# Fitting an antibody to a charged, helical surface

This site poses a mixed chemical problem. Its helices interleave acidic and basic side chains with small nonpolar patches, and the neighboring loops offer backbone groups for hydrogen bonding. A binder has to cover the nonpolar parts without stranding the charges. The target is pyridoxamine 5'-phosphate oxidase from an Actinomycetes bacterium, and the binder is an antibody Fv. All structures and binding effects here are computed, and none is measured.

Target: MPSPRMTEDEIWSFITDSHSGVMTTLRRDGSPVSLPLWFVCLDRQIYCRTRGKKLDRIRHDSRAAFLVEAGLKWGELKAVHLSGIAEIVDIDADLAQRFREETALKYTGFRTANEDMPTETAAHYRESMGGIVRFTPTGKILNWDNAKLQ

Starting antibody: VH: EVQLLESGGGVVQPGGSLRLSCAASGFTFDDYFINWVRQAPGRGLEWVSAINWLFELIYYADSVKGRFTISRDNSKNTLYLQMNSLRAEDTAVYYCAKLPFPSRGRSKDQEEDYWGQGTLVTVSS VL: DIVMTQSPLSLPVTPGEPASISCRSSQSLPSSKYDTRFDWYLQKPGQSPQLLIYLVSNRYSGVPDRFSGSGSGTDFTLKISRVEAEDVGVYYCMQSNLRSTTFGQGTRLEIK

Structure prediction before any mutation:
């Protein structure tokens, strides 16, 4: 019987190739909040820019989850779920450069043309470089690739 | 309609300086790599420099590092190339161009390529 | 920097005949994460360069289907199935990565 399980290299290739992912963080009462975000992978960790209430939740409780999925037809369905911790990190100049380069490779040209506030856009990116979250996976990685069953 | 217009070319002595400008209309530079590419008379194309302002990325060809500086005026949709310590081998037509840079997830049918008409820089004693 | 080497450098062609231009990179070009960033340009006399093929094999908008690109690793080819008079000019291959972009030295296509 074929297995839908991915190897570790396949898992990280799929995560890296996914356009967006869903990060789950916890409210103070323990209830989950799941929101989509843009992210990059560096050294098998997930980095994203974020602000506002997501940062507050991470400061209070570092437990988090990350999900990527793809596919429309049953035979194309594919997903990876990571349990782990999210931390707000100060990154050094070399890692900051790698983050910007990976972000450019993934997201150049995806900003909408009707963004009309260059000053706000510039400030947003500066704040995001200072508000970088690192998600570190822990434990078992749940994964599924239906294409392997065909 | 997208247009790129270079300006600031001229004749300068070796060791001198010039500043080139690239003005865009029909799109903004913010989310794209914009490049300077040069072509010496009767010669091939040579990439010089690129900037993506939104991601704060700037790159230079080895032949111009330390002498050329690419920058942007935030109040204008204009890029600059400051060229210092000019040499005879810097004589060329300088193009401003948006070259293909497909990001993952974009449709390959949506790539765009834009070149200006070029501005001539002559370094001559 | 990656050196891009074209051959031939001069290509006289009879109209209606096929043409082929080779480009070899000094290093294998990546194809795993973000596709192979390899392009072909044509510069017609007196004009700025214009894109023909991007990502190895994708024809740019408005480019006739007699132009095709192929290759991988270090070896890339542009083919013109039937050369027309309007195809005269200098053809350049180009590779790009984040940190640098390099062009081949050019192939001058001329009508015999």
């Amino acid at each position: 019987m074929p297995s839908p399980r991915m190897t570790e290299d396949e898992i990280w290739s799929f995560i890296t190739d996914s356009h967006s992912g869903v990060m789950t963080t916890l409210r103070r009462d323990g209830s989950p909040v799941s929101l989509p975000l843009w992210f990059v992978c560096l050294d098998r960790q997930i980095y994203c820019r974020t602000r506002g209430k997501k940062l507050d939740r991470i400061r209070h409780d570092s437990r988090a989850a990350f999900l990527v999925e793809a596919g429309l037809k049953w035979g194309e369905l594919k997903a990876v779920h990571l349990s782990g911790i999210a931390e707000i990190v100060d990154i050094d100049a070399d890692l900051a450069q790698r983050f910007r380069e990976e972000t450019a490779l993934k997201y150049t040209g995806f900003r909408t043309a009707n963004e009309d506030m260059p000053t706000e856009t510039a400030a947003h990116y500066r704040e995001s470089m200072g508000g970088i979250v690192r998600f570190t996976p822990t434990g078992k990685i749940l994964n599924w690739d239906n294409a392997k069953l065909q | 309609e997208v247009q790129l217009l270079e300006s600031g070319g001229g004749v300068v002595q070796p060791g001198g300086s010039l500043r080139l400008s690239c003005a865009a209309s029909g799109f903004t530079f913010d989310d794209y790599f914009i490049n300077w590419v040069r072509q010496a008379p009767g010669r091939g194309l040579e990439w010089v420099s690129a900037i993506n302002w939104l991601f704060e990325l700037i790159y230079y060809a080895d032949s111009v590092k330390g002498r050329f500086t690419i920058s942007r005026d935030n109040s204008k949709n204009t890029l600059y190339l400051q060229m210092n310590s000019l040499r005879a081998e810097d004589t060329a037509v300088y193009y401003c161009a948006k070259l293909p840079f497909p990001s993952r997830g974009r449709s390959k049918d949506q790539e765009e390529d834009y070149w200006g008409q070029g501005t001539l820089v002559t370094v001559s004693s | 920097d990656i050196v891009m080497t074209q051959s031939p450098l001069s290509l006289p062609v009879t109209p209606g005949e096929p043409a082929s231009i080779s480009c070899r990179s000094s290093q294998s070009l990546p194809s795993s994460k973000y596709d192979t960033r390899f392009d072909w340009y044509l510069q017609k006399p007196g004009q700025s360069p214009q894109l023909l093929i991007y990502l190895v094999s994708n024809r740019y908008s408005g480019v006739p289907d007699r132009f095709s690109g192929s290759g991988s690793g270090t070896d890339f080819t542009l083919k013109i199935s039937r050369v027309e008079a309007e195809d005269v000019g200098v053809y350049y291959c180009m590779q790009s990565n984040l940190r640098s972009t390099t062009f081949g030295q050019g192939t001058r296509l001329e009508i015999k």

Numbering is sequential along each chain. Antibody residues are marked heavy or light; unmarked residues belong to the target. The starting design is the first running best.

## 1. Heavy F101 and light Y34

Heavy F101->M / light Y34->M ranks about level with the running best, which stays. The heavy CDR-H3 phenylalanine rests against L105 and T108, while the light CDR-L1 tyrosine covers L105 and hydrogen-bonds to E102. The methionines keep almost none of this, so the contacts do not explain the tie.

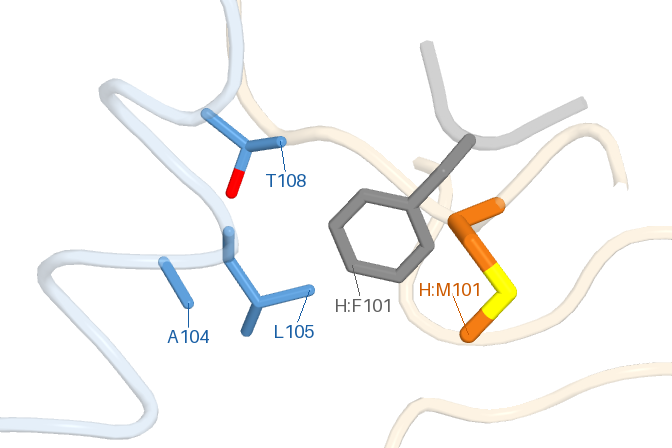
Heavy F101->M near A104, L105 and T108, with the old side chain gray, the new one orange and target residues blue. Only one of the repeated predictions is pictured each time, with dashes for its possible hydrogen bonds; the description keeps to bonds found in a majority of the models.

## 2. Heavy F55 and L57

With heavy F55->Y / L57->Y, the modelled interface deteriorates sharply. In CDR-H2, heavy F55 lies against T103, A104, Y107 and T108, and heavy L57 against R100 and E101. The variant cannot be placed reliably; added bulk and hydroxyl groups may fit poorly against this helix.

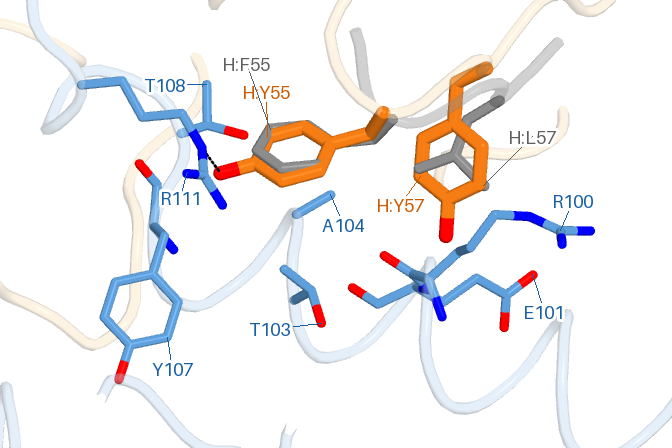
Heavy F55->Y / L57->Y beside R100, E101, A104 and Y107.

## 3. Heavy L57 and G105

Heavy L57->S / G105->N ranks worse. Serine gives up the leucine's packing against R100 and E101, and the hydrogen bond from heavy Y59 to E101 disappears. The CDR-H3 asparagine gains contact with F110, apparently too little to compensate.

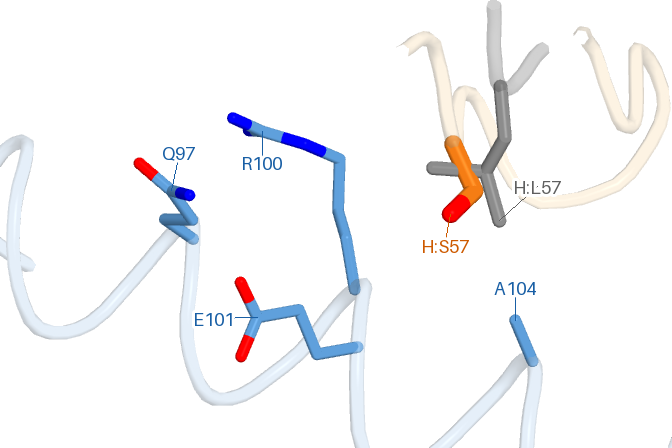
Heavy L57->S near R100, E101 and A104.

## 4. Heavy F33, heavy F101 and light Y34

The calculation disfavors heavy F33->M / heavy F101->R / light Y34->R. The original rings cover A104, L105 and T108; their replacements at most graze the target, the bond to E102 goes, and the antibody shifts. Positive charge may suit this largely nonpolar patch poorly.

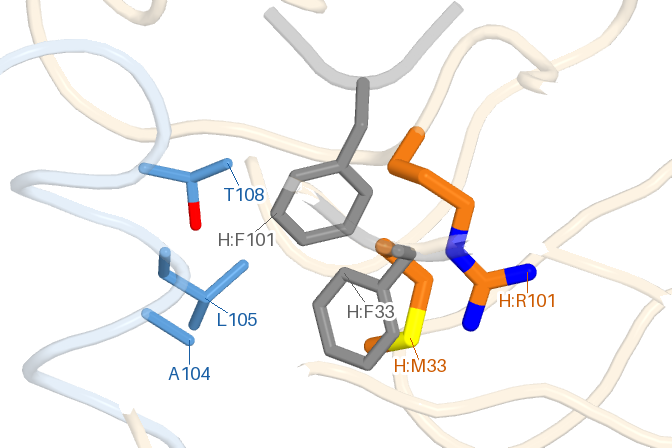
Heavy F33->M / F101->R by A104, L105 and T108.

## 5. Heavy E56, heavy S103 and light R99

Heavy E56->W / heavy S103->N / light R99->K underperforms in silico. Tryptophan loses a backbone hydrogen bond to R100, and lysine fails to reproduce the arginine's salt bridge with E101. Asparagine keeps the bond to the T108 backbone but trades Y107 and F110 for K106. Any of these could contribute.

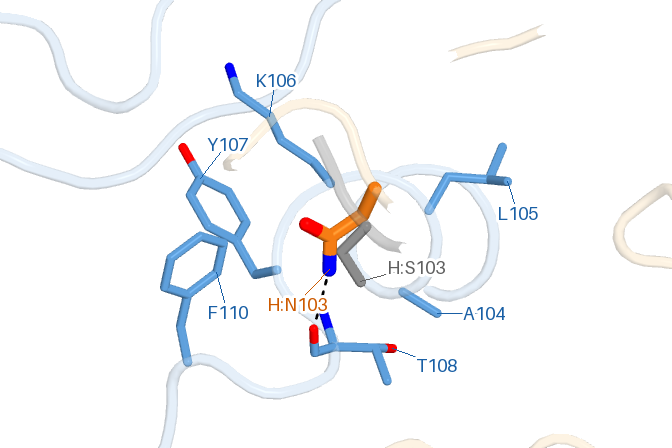
Heavy S103->N among K106, Y107, T108 and F110.

## 6. Heavy F33, L54 and F101

Heavy F33->D / L54->W / F101->K ranks lower. Tryptophan still meets R111, but aspartate abandons A104 and lysine retains only T108. The antibody shifts, and heavy D31 loses hydrogen bonds to the G109 and F110 backbone. Again, charges replacing rings are a plausible cause.

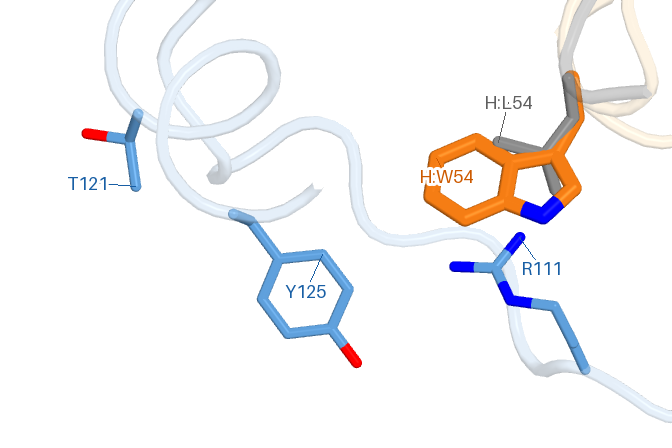
Heavy L54->W near R111, T121 and Y125.

## 7. Heavy D30 and L57

Heavy D30->L / L57->M ranks far worse. Neither residue at heavy 30 engages the target consistently. Methionine keeps E101 but exchanges R100 for A104, while heavy D31 and F55 lose packing against G109 and Y107, respectively. These modest changes hardly explain so large a drop.

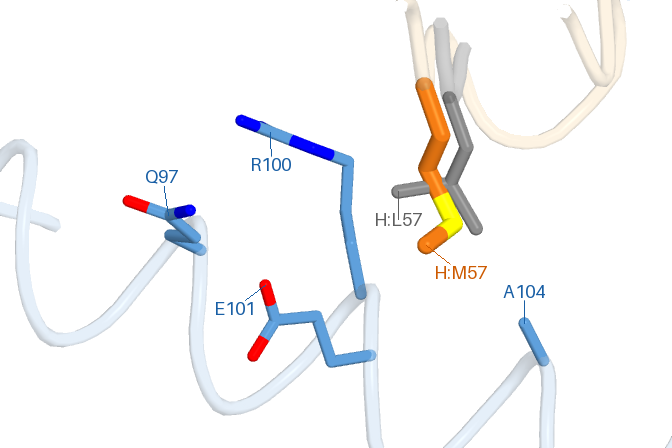
Heavy L57->M alongside R100, E101 and A104.

## 8. Heavy D31, Y32 and F55

Heavy D31->E / Y32->F / F55->L ranks better and becomes the running best. In CDR-H1, glutamate exchanges the aspartate's hydrogen bonds to the target backbone for a salt bridge with R111, presumably helped by its longer reach. Phenylalanine covers T108 as well as G109. Leucine releases Y107 and T108 but keeps T103, A104 and the backbone bond to R100. No mutation can be credited alone.

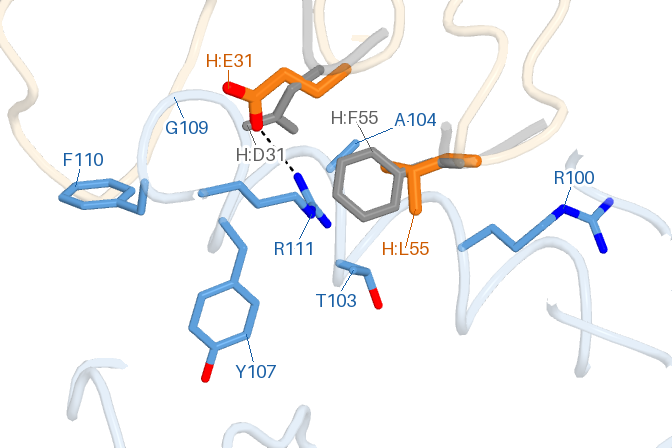
Heavy D31->E / F55->L with R100, T103, A104 and R111.

## 9. Heavy F27, L54 and Y59

Heavy F27->Y / L54->K / Y59->L is strongly disfavored by the calculation. No dependable binding geometry emerges. Heavy F27 has no lasting contact to lose, but lysine would put positive charge beside R111, where leucine packed, and heavy L59 lacks the hydroxyl that bonded to E101.

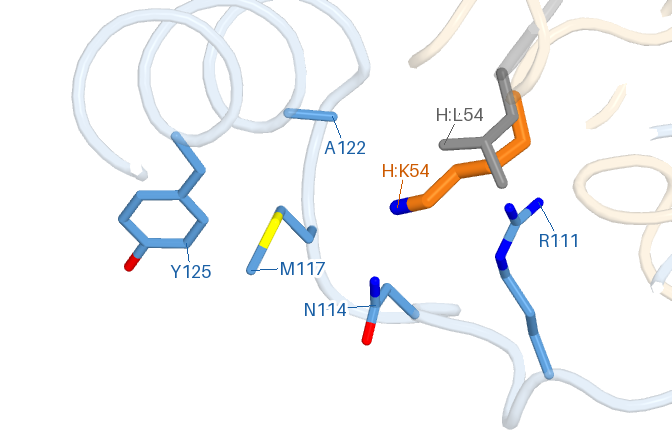
Heavy L54->K near R111, A122 and Y125.

## 10. Heavy E56, P102 and R106

The modelled interface deteriorates badly with heavy E56->S / P102->F / R106->D. The original residues only brush R100, L105 and F110, respectively, so lost contacts hardly explain why the variant's placement is uncertain. Removing proline and reversing a charge might reshape CDR-H3.

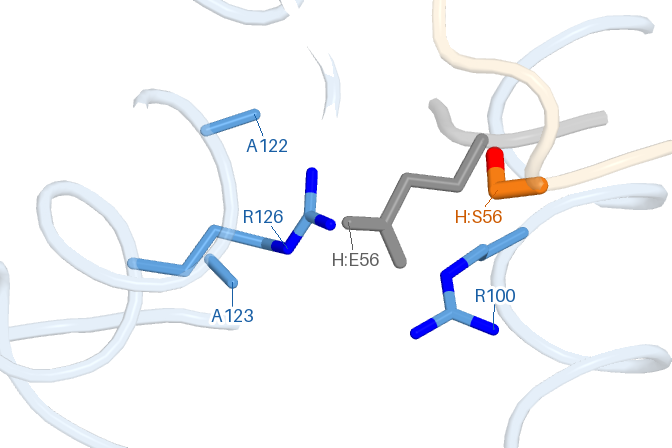
Heavy E56->S near R100, A122 and R126.

## 11. Heavy N52, R106 and S107

Heavy N52->G / R106->L / S107->I ranks far lower. Of these, only heavy S107 sits snugly against the target, at G109 and F110. Branched isoleucine may crowd that loop, although the variant's position is too uncertain to tell.

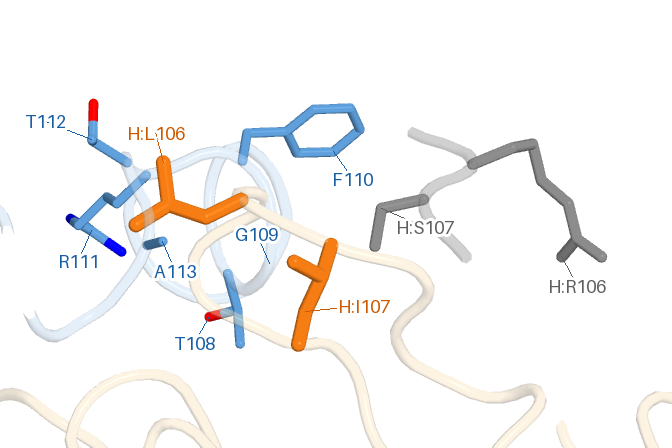
Heavy R106->L / S107->I, laid onto the earlier design's pose, beside G109, F110 and R111.

## 12. Heavy E56 and S103

Heavy E56->H / S103->N underperforms the running best in silico. Histidine, like glutamate, only skims R100. Asparagine moves the serine's hydrogen bond from the backbone of L105 to that of T108 and meets K106 and F110, while heavy L54 loses R111. As in step 5, both positions change together, so their effects remain entangled.

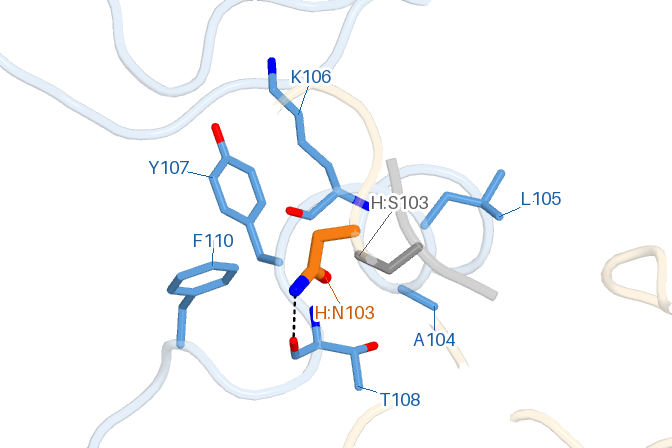
Heavy S103->N near L105, K106, T108 and F110.

## 13. Heavy L54, F101 and R104

Heavy L54->I / F101->Y / R104->K ranks much worse. Isoleucine loses R111, and tyrosine lies against L105 instead of T108. Lysine loses the arginine's salt bridge to E102, along with its packing and backbone bond at L105. Even conservative swaps can remove contacts, perhaps because shape matters as well as charge.

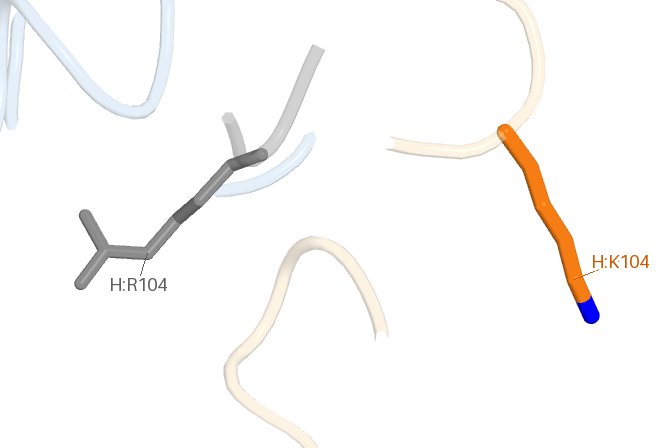
Heavy R104->K, with the old binder laid onto the new pose and no target residue close enough to draw.

## 14. Heavy D30, heavy G105 and light T101

The calculation favors heavy D30->N / heavy G105->H / light T101->I, making it the running best. Where glycine offered little, histidine hydrogen-bonds to the D17 backbone and nestles against S18, H19, K106 and F110. Heavy R104 gains a salt bridge with D17, and heavy E31 a bond to the G109 backbone. Heavy N30 only grazes P118, and light 101 remains uninvolved. Histidine is the likeliest contributor, though it is not tested alone.

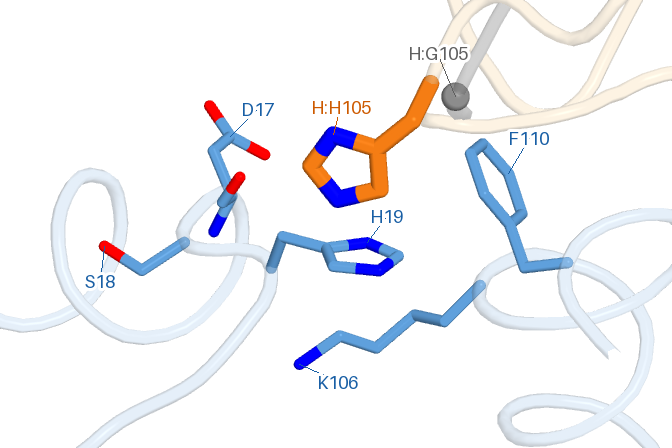
Heavy G105->H among D17, S18, H19, K106 and F110.

## 15. Heavy R106 and Q110

With heavy R106->Y / Q110->N, the modelled interface improves, and both mutations are kept. Tyrosine, like arginine, makes only glancing contact with F110. Unlike the glutamine, the shorter asparagine settles against T108 and hydrogen-bonds to its backbone. Heavy L54 gains a backbone bond to R126, and heavy E56 meets A122 and R126. These gains seem to outweigh losing the heavy S103 bond to L105 and the heavy R104 bridge to D17.

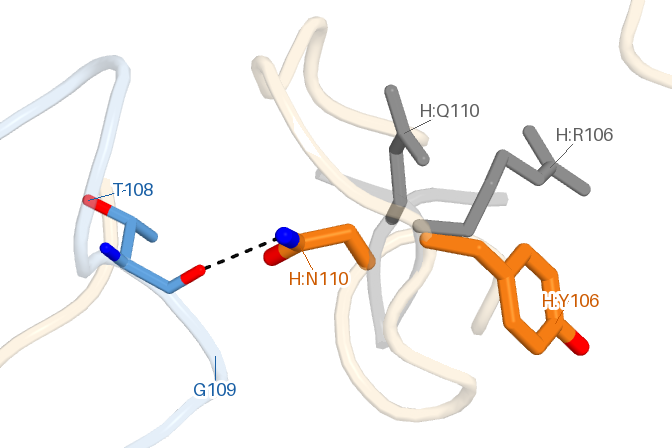
Heavy R106->Y / Q110->N near T108 and G109.

## What this target wants

The overall best combines steps 8, 14 and 15. It ranks far above the start, and its interface is predicted with confidence.

Final antibody: VH: EVQLLESGGGVVQPGGSLRLSCAASGFTFNEFFINWVRQAPGRGLEWVSAINWLLELIYYADSVKGRFTISRDNSKNTLYLQMNSLRAEDTAVYYCAKLPFPSRHYSKDNEEDYWGQGTLVTVSS VL: DIVMTQSPLSLPVTPGEPASISCRSSQSLPSSKYDTRFDWYLQKPGQSPQLLIYLVSNRYSGVPDRFSGSGSGTDFTLKISRVEAEDVGVYYCMQSNLRSITFGQGTRLEIK

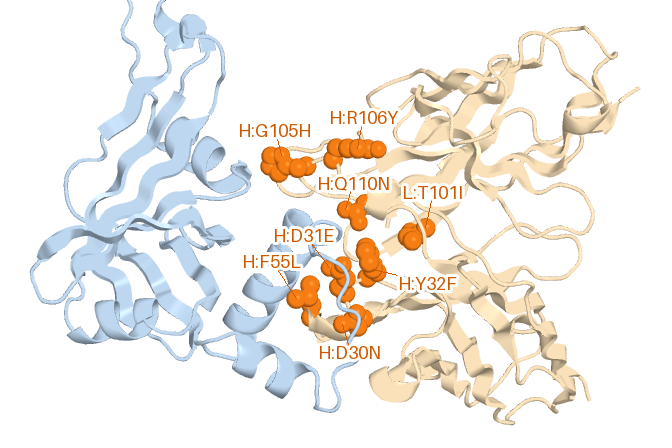
The whole final complex, target pale blue and antibody pale orange, with side chains that differ from the start as orange spheres.

The predictions favor nonpolar cover along the stretch from R100 to G109: leucines at heavy 55, heavy 57 and light 98, and phenylalanines at heavy 32 and 101, although methionine is tolerated at heavy 101 in one pairing. Heavy W53 and L54 extend that cover to Y125.

Around this core, the favored design pairs charges: heavy E31 with R111, heavy E56 with R126, heavy R104 with E102, and light R99 with E101, which also hydrogen-bonds to heavy Y59. Polar side chains at heavy H105, S107 and N110 bond to the target backbone at D17, G109 and T108, respectively.

The calculations argue against charges at heavy 33 or 101, lysine in place of heavy R104 or light R99, asparagine at heavy 103, and the replacements tried for heavy L54, E56 and L57. Since every step changes several residues, these preferences rest on combinations rather than isolated mutations.